# Reading the interface between a nanobody and an HPt domain

The starting design is a 126-residue nanobody (VHH) modelled against an HPt domain-containing protein from unclassified Bacillota. All structures and outcomes here are computed, so effects on binding are predictions, not measurements.

Target sequence: MEENISLFIKDMGIDSLEDIVGLYQDFMDECNQLVLEIEKSFEENSFDMVFTEKLLHNLKGVSANLYVNEVFEKATILDDLLKTQDKNSYVYKEMFHLWQQVLAAYTVAKVGIINYFLQRGYNLTS

Starting nanobody: QVQLVESGGGLVQAGGSLRLSCAVSGRFIRILAMGWFRQAPGKEREFVATITGRGGSTLYADSVKGRFTISRDTAKNMVFLQMNSLKIEDTALYYCAVEAIILDDDGSYSSFYAYWGQGTQVTVSS

This is the structural model for those sequences.
Amino acid sequence: MEENISLFIKDMGIDSLEDIVGLYQDFMDECNQLVLEIEKSFEENSFDMVFTEKLLHNLKGVSANLYVNEVFEKATILDDLLKTQDKNSYVYKEMFHLWQQVLAAYTVAKVGIINYFLQRGYNLTS
Amino acid sequence: QVQLVESGGGLVQAGGSLRLSCAVSGRFIRILAMGWFRQAPGKEREFVATITGRGGSTLYADSVKGRFTISRDTAKNMVFLQMNSLKIEDTALYYCAVEAIILDDDGSYSSFYAYWGQGTQVTVSS
């Protein structure tokens, strides 16, 4: 994560680390909610594939915007799978497996974000 | 709300093996993910391995892939790290981390947090 955040700061040309901290706090707050909703979607007796794809698409987009590359890459794989499935013929176990890979990547990214800013005097809440 | 206790660290010769354990206790609804991180003196804390609570999906840092194995006992809320072919570069304080969903005061799921243990020292000698 350090290289990714450093590149984001460079590309955005933002001088205030305090403003950057706020962007990553907002990212984690939004993604935490998306993760809870996606987890709930995979717990339902009736899997809502259209709704789940909408959530994954959002997670993919916000990850790309903040250079959270590992989440973006894994979310893209699952989002692409969700887009190509129809209601009559889909592979639930593969979707669930890919979701668990996204969740693992997000867990790692979140700790990396928190550590990056903690080392620079800013506390984030996960 | 959540407590983590690491154990299993120690002094080992290069090429040797160690098994780390982490016990997770306290009040939580569900564990989303569990993992290991490490910090060598004068370096940033780095990701080692993670495993998801429901799916058992694993992710490894490239530096430990093929040498380290993360596993879990979901019934006992424990996570393990089997470390083989240890190198001097693996010398660090190893932290267990957990993401858990907690119950809100109003009885709803509102958030999840990363929790950290105190760490267990692994020292690899030549």

Numbering is sequential along each chain, without an antibody scheme.

The nanobody lies across a mostly helical surface. Its Arg30 (CDR1) and Arg54 (CDR2) form salt bridges with the target's Glu39 and Glu43, while other CDR2 residues cover the target's Gln100 and Ala104. In CDR3, Glu99 pairs with the target's Lys110, and Ile101 and Phe112 rest on its Leu36. Framework residues Phe37, Phe47 and Trp116 cover the target's Val108 and Val111.

Each variant changes the nanobody and is compared with the incumbent, the best design so far.

## 1. L32P/G55M/S57D/L59I

Leu32 in CDR1 touches the target's Glu39. In CDR2, Gly55 hydrogen-bonds through its backbone to the target's Gln100, Ser57 lies against that glutamine, and Leu59 covers the target's Ala104.

The variant ranks far worse, with no reliable placement on the target. Adding proline and removing glycine could both strain the loops, but no single change can be blamed.

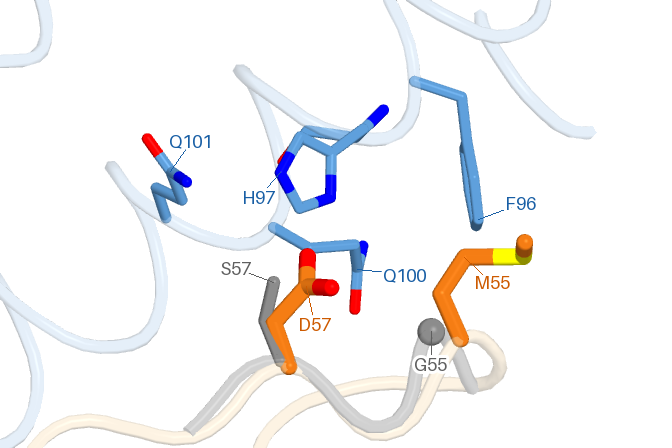
G55M and S57D are overlaid on the incumbent's pose near target Phe96, His97, Gln100 and Gln101, with old side chains gray, new ones orange and target residues blue. Dashes in these pictures mark polar contacts in a single prediction; the discussion ignores those that don't recur across predictions.

## 2. G55N/S57R/L59M/S110N

The same CDR2 positions over the target's Gln100 and Ala104 change, along with CDR3's Ser110, which grazes its Leu36.

This combination also ranks far worse, and its pose is uncertain. Larger side chains may crowd CDR2, though their effects cannot be separated.

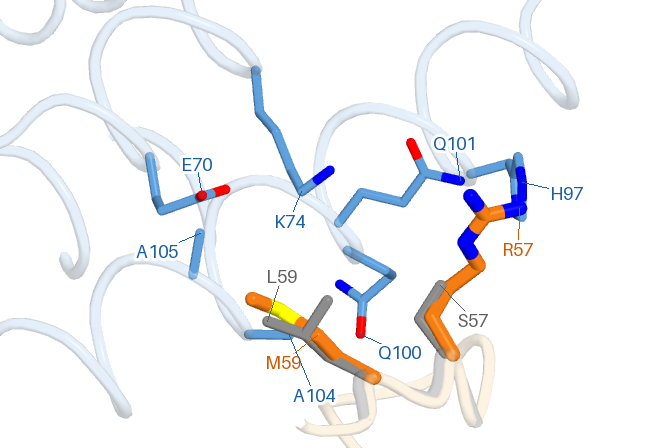
L59M and S57R are overlaid on the incumbent's pose near target Gln100, Gln101 and Ala104.

## 3. S111E

Ser111 in CDR3 only brushes the target's Leu36.

Glutamate ranks far worse and leaves no dependable pose. So faint an original contact does not explain the drop.

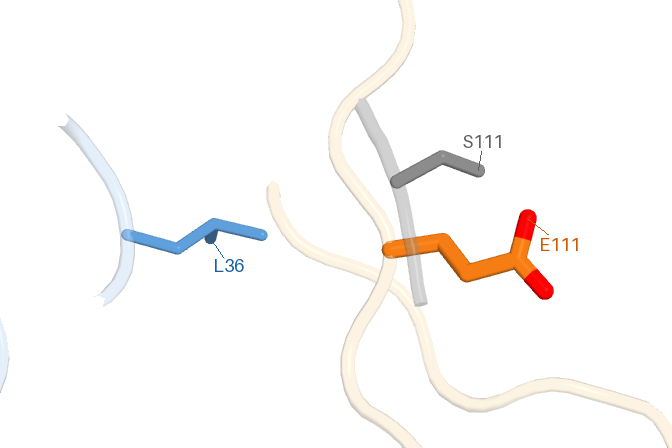
S111E is shown beside target Leu36.

## 4. R30I/T50A/R54I/Y113K

Both arginines pair with the target's Glu39 and Glu43, and Arg54 also touches its Phe96. Thr50 in CDR2 meets the target's Ala104 and Val108, and Tyr113 in CDR3 its Ser126.

The result ranks far worse, without a settled complex. Losing the salt bridges is a plausible cause, although the other changes may contribute.

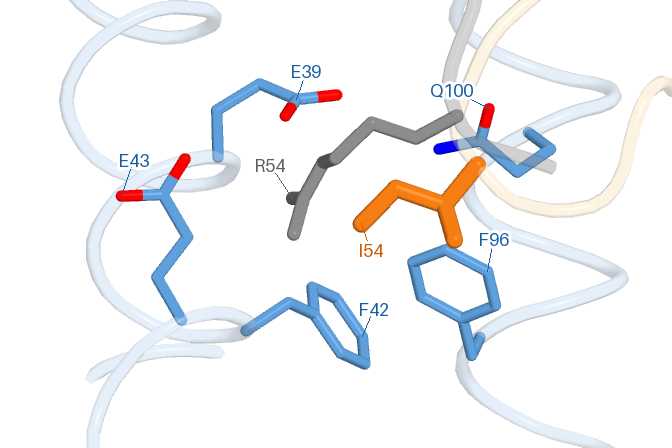
R54I is overlaid on the incumbent's pose near target Glu39, Glu43 and Phe96.

## 5. L59F

Leu59 in CDR2 sits on the target's Ala104.

Phenylalanine ranks worse, and the pose becomes doubtful. Both side chains are hydrophobic, so shape may matter: a rigid ring could fit less well than leucine.

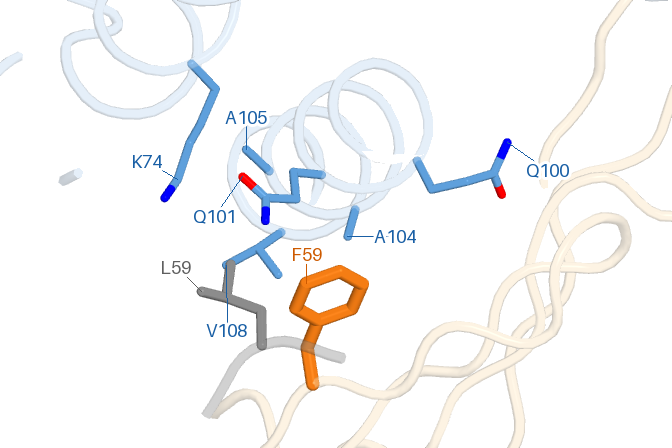
L59F is shown near target Gln101, Ala104 and Val108.

## 6. R30F

This changes only Arg30, the CDR1 partner of the target's Glu39 and Glu43.

It ranks far worse, with no trustworthy pose. Phenylalanine offers bulk without charge, which probably suits these carboxylates poorly.

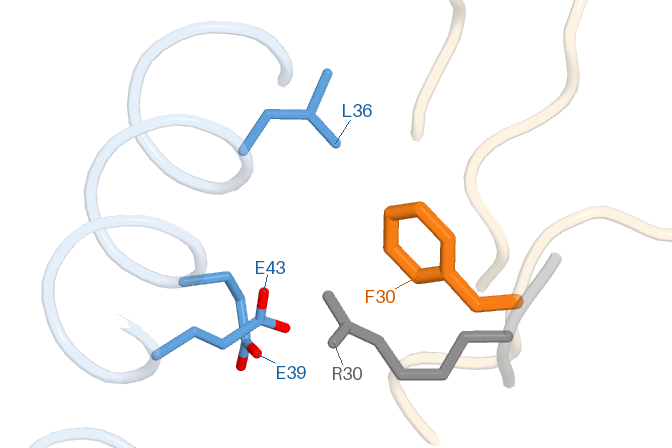
R30F is overlaid on the incumbent's pose near target Leu36, Glu39 and Glu43.

## 7. R30N/L32V/S110A/S111I

In CDR1, Arg30 bridges to the target's Glu39 and Glu43, and Leu32 leans on Glu39. The CDR3 serines just reach the target's Leu36.

Together the changes rank far worse, and the nanobody's position is unresolved. Losing Arg30 might suffice, given variant 6, but it is not isolated here.

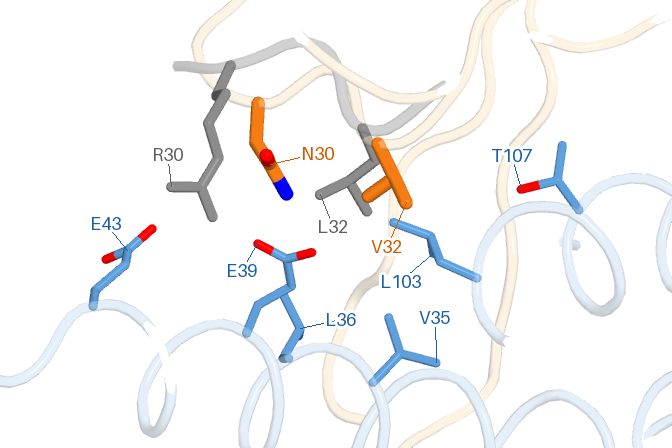
R30N and L32V are overlaid on the incumbent's pose near target Glu39, Glu43 and Leu103.

## 8. I101R

Ile101 in CDR3 makes hydrophobic contact with the target's Leu36.

Arginine ranks far worse and yields no credible pose. Despite the acidic residues nearby, a long charged side chain may be a poor replacement against leucine.

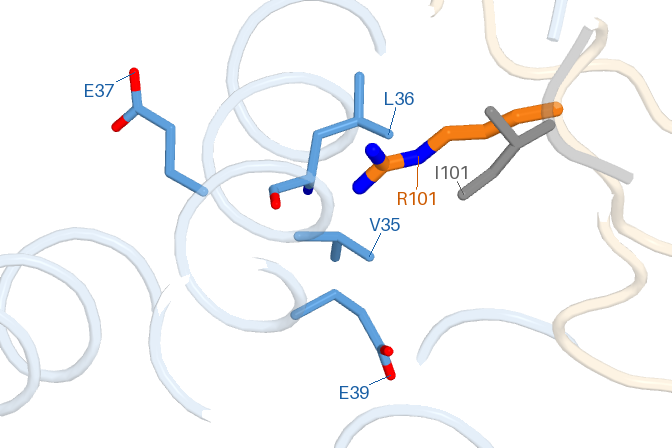
I101R is overlaid on the incumbent's pose near target Val35, Leu36 and Glu39.

## 9. L59Q

Leu59, resting on the target's Ala104, now becomes polar.

The variant ranks worse, again with an uncertain pose. Alongside L59F, this suggests that the site favors both leucine's shape and its nonpolar surface.

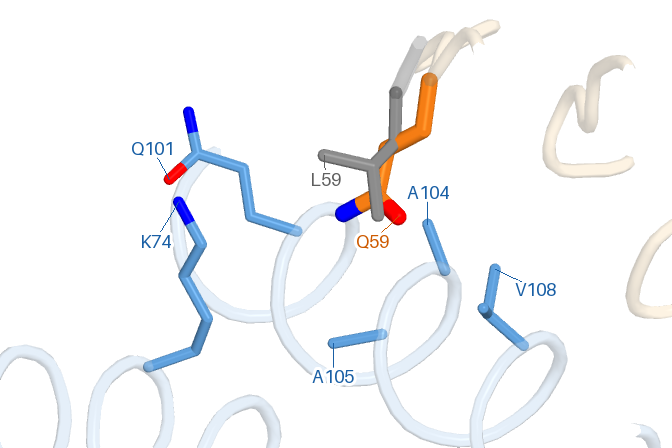
L59Q is shown near target Gln101, Ala104 and Val108.

## 10. F28N/S57V/S108N/S110T

Phe28 in CDR1 and Ser108 in CDR3 have no consistent target contact. Ser57 in CDR2 touches the target's Gln100, and Ser110 in CDR3 skims its Leu36.

This variant ranks far better and becomes the incumbent, carrying all four changes forward. Val57 meets the target's Gln100 and Gln101, while the other new residues make no lasting contact. Elsewhere, the nanobody's Glu44 gains a hydrogen bond to target Gln119, Ile101 reaches target Glu39, and Tyr109 settles on target Leu36. Valine's added surface may help, as may a reshaped CDR3, but the credit belongs to the set.

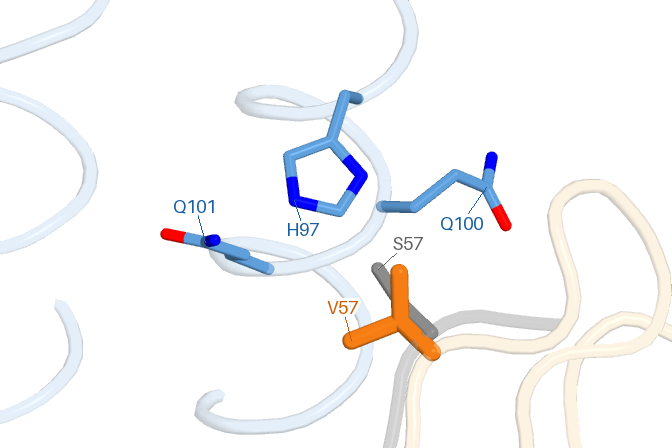
S57V is shown near target His97, Gln100 and Gln101.

## 11. E99R

Glu99 in CDR3 forms a salt bridge with the target's Lys110.

Reversing the charge ranks far worse and leaves the pose undetermined. Arginine presumably turns an attraction into a repulsion.

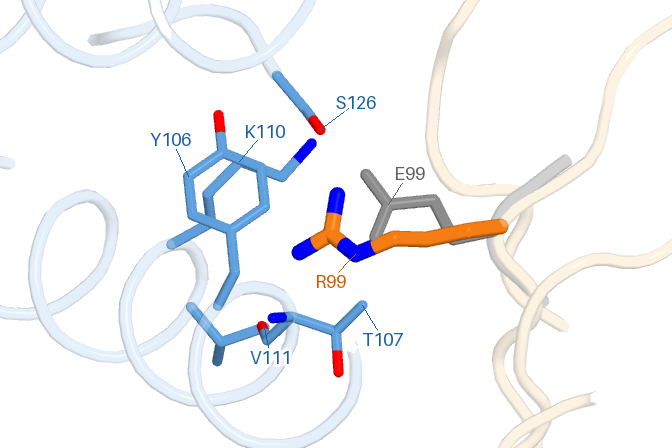
E99R is overlaid on the incumbent's pose near target Thr107 and Lys110.

## 12. T52W

Thr52 in CDR2 hydrogen-bonds to the target's Gln100 and fits against both it and Ala104.

With tryptophan, the design ranks far worse and has no convincing pose. The hydroxyl is gone, and there is probably too little room for the ring.

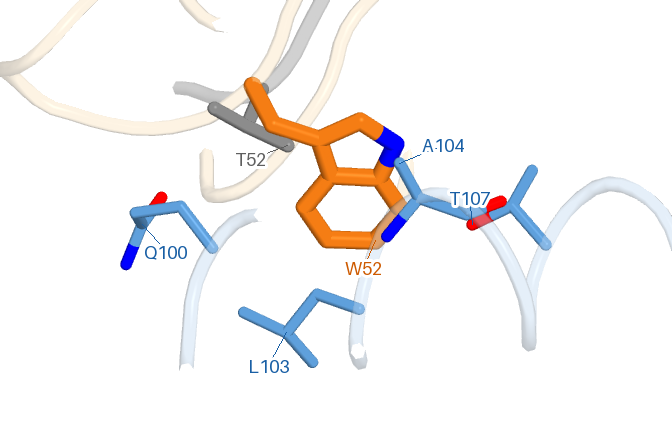
T52W is overlaid on the incumbent's pose near target Gln100, Leu103 and Ala104.

## 13. S111E

The change from variant 3 is applied to the present incumbent, where Ser111 still grazes the target's Leu36.

It ranks about the same and is not kept. Glu111 has no regular target contact. Arg54 gains a hydrogen bond to the backbone of target Glu39, while Ile101 and Tyr109 lose their packing on that residue. The contrast with variant 3 suggests that tolerance here depends on the surrounding sequence.

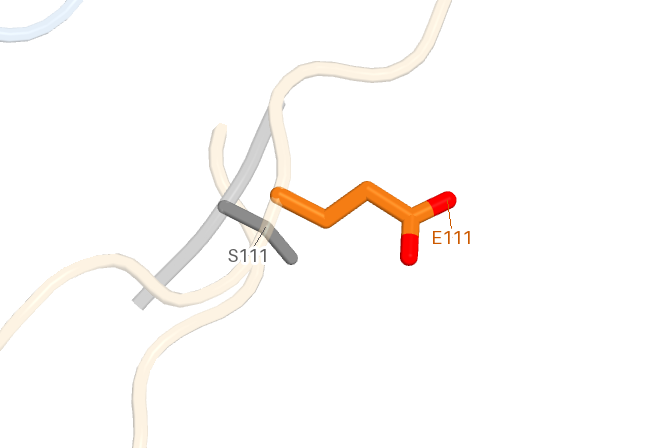
S111E is shown with the incumbent overlaid on the variant's pose and no target residue close enough to draw.

## 14. F112W

Phe112 in CDR3 covers the target's Asn32, Val35 and Leu36.

Tryptophan ranks level with the incumbent, which stays. It keeps those contacts and adds the target's Tyr106 and Lys110, but Ile101 and Tyr109 slip off target Glu39. The gains and losses may cancel.

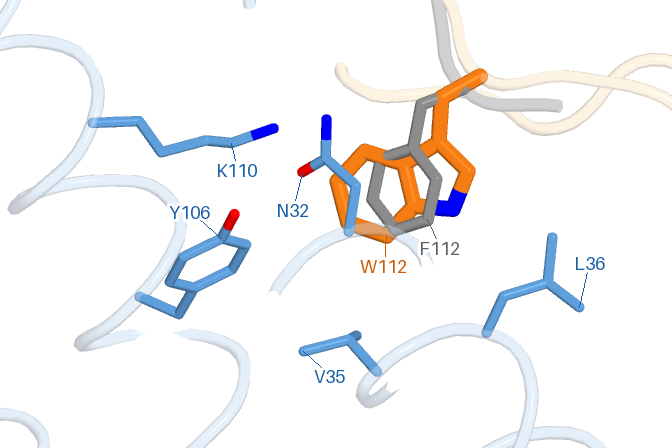
F112W is shown among target Asn32, Val35, Leu36, Tyr106 and Lys110.

## 15. G55R

In this incumbent, CDR2's Gly55 only lightly touches the target's Phe96 and Gln100.

The change ranks far worse, with no reliable pose. Glycine may allow a tight turn or close approach that a side chain obstructs, which would also fit variants 1 and 2.

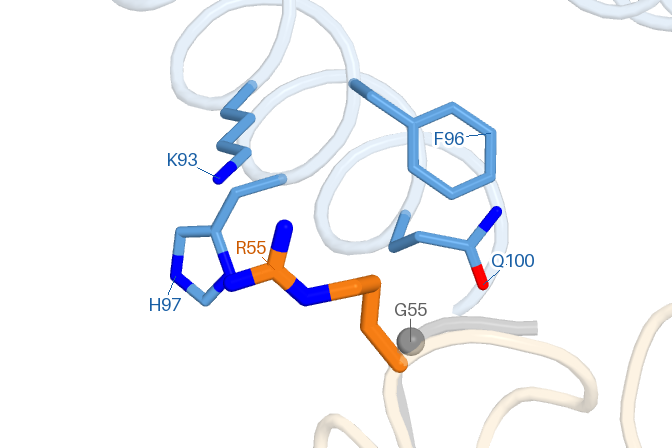
G55R is shown near target Phe96, His97 and Gln100.

## 16. F112L

Phe112, over the target's Asn32, Val35 and Leu36, is now replaced by a smaller side chain.

Leucine ranks better and joins the incumbent. It touches the same target residues, so the contacts alone do not explain the gain. An aliphatic group may fit this patch more comfortably than either aromatic ring.

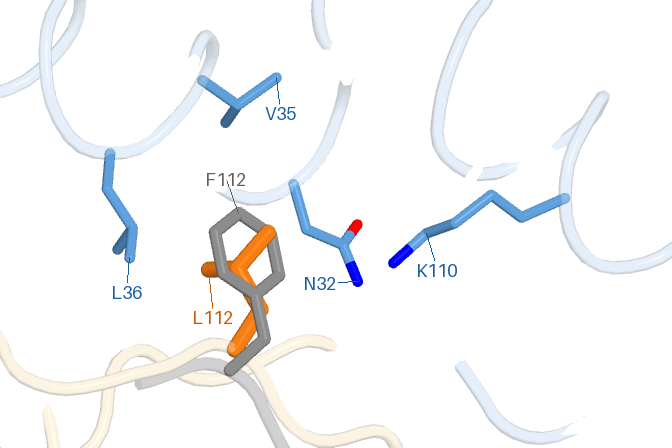
F112L is shown near target Asn32, Val35 and Leu36.

## 17. G53W

Gly53 in CDR2 makes no sustained contact with the target.

The variant ranks better, and tryptophan is carried forward. Trp53 scarcely reaches the target's Gln100, but its neighbors gain contacts. Thr52 meets target Leu103, Arg54 hydrogen-bonds to the backbone of target Phe42, and Gly55 regains its backbone bond to Gln100. Ile101 loses its contact with target Leu36. The benefit is probably indirect, through the way CDR2 sits.

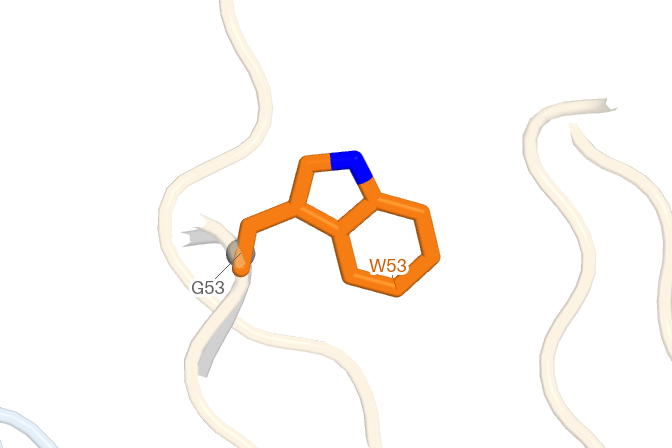
G53W is shown with no target residue close enough to draw.

## 18. R30N

Arg30 in CDR1 now lies against the target's Glu43 and forms a salt bridge with it.

Asparagine ranks far worse and is dropped. Asn30 has no steady hold on the target, Leu59 leaves target Ala104, and Tyr109 loses its packing on target Glu43. As with R30F, the missing positive charge is the likely cause, and asparagine also lacks arginine's reach.

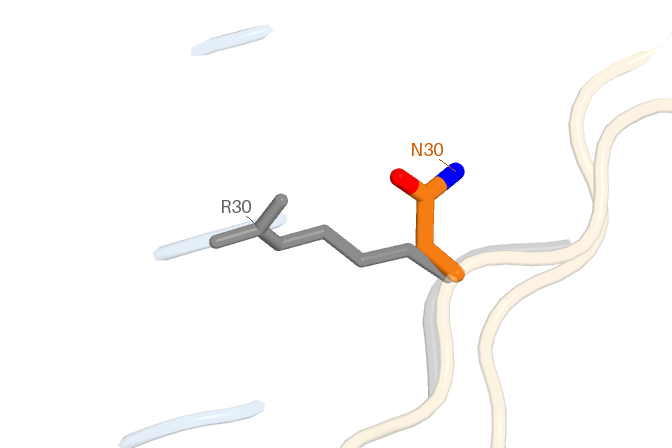
R30N is shown with the incumbent overlaid on the variant's pose and no target residue close enough to draw.

## What the target wants from a binder

The best design is variant 17, carrying F28N/G53W/S57V/S108N/S110T/F112L. It ranks far better than the start, and its interface is predicted with confidence.

Final nanobody: QVQLVESGGGLVQAGGSLRLSCAVSGRNIRILAMGWFRQAPGKEREFVATITWRGGVTLYADSVKGRFTISRDTAKNMVFLQMNSLKIEDTALYYCAVEAIILDDDGNYTSLYAYWGQGTQVTVSS

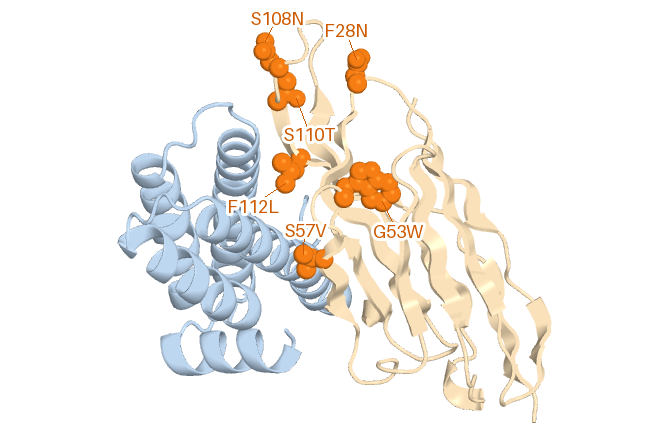
The final complex shows the target in pale blue, the nanobody in pale orange and side chains that differ from the start as orange spheres.

The predictions favor complementary charges: nanobody Arg30 against target Glu43, and Glu99 against target Lys110. Arg54 pairs with target Glu39, though it was never changed alone.

Along the target's Gln100 to Ala104 stretch, they favor compact CDR2 residues: Thr52 for its hydrogen bond, Gly55 for its backbone and Leu59 for nonpolar packing. Val57 fits here too, but arrived with other changes. Bulk is favored at position 53, which has little direct contact.

The target's Val35 and Leu36 suit leucine at nanobody position 112, with Tyr109 also covering Leu36 and hydrogen-bonding to target Glu43. Framework residues Phe37, Phe47 and Trp116 supply aromatic cover for the target's Val108 and Val111, although alternatives are untested.

The predictions disfavor neutralizing Arg30, reversing Glu99, putting large side chains at 52 or 55, placing arginine at 101, and exchanging Leu59 for phenylalanine or glutamine.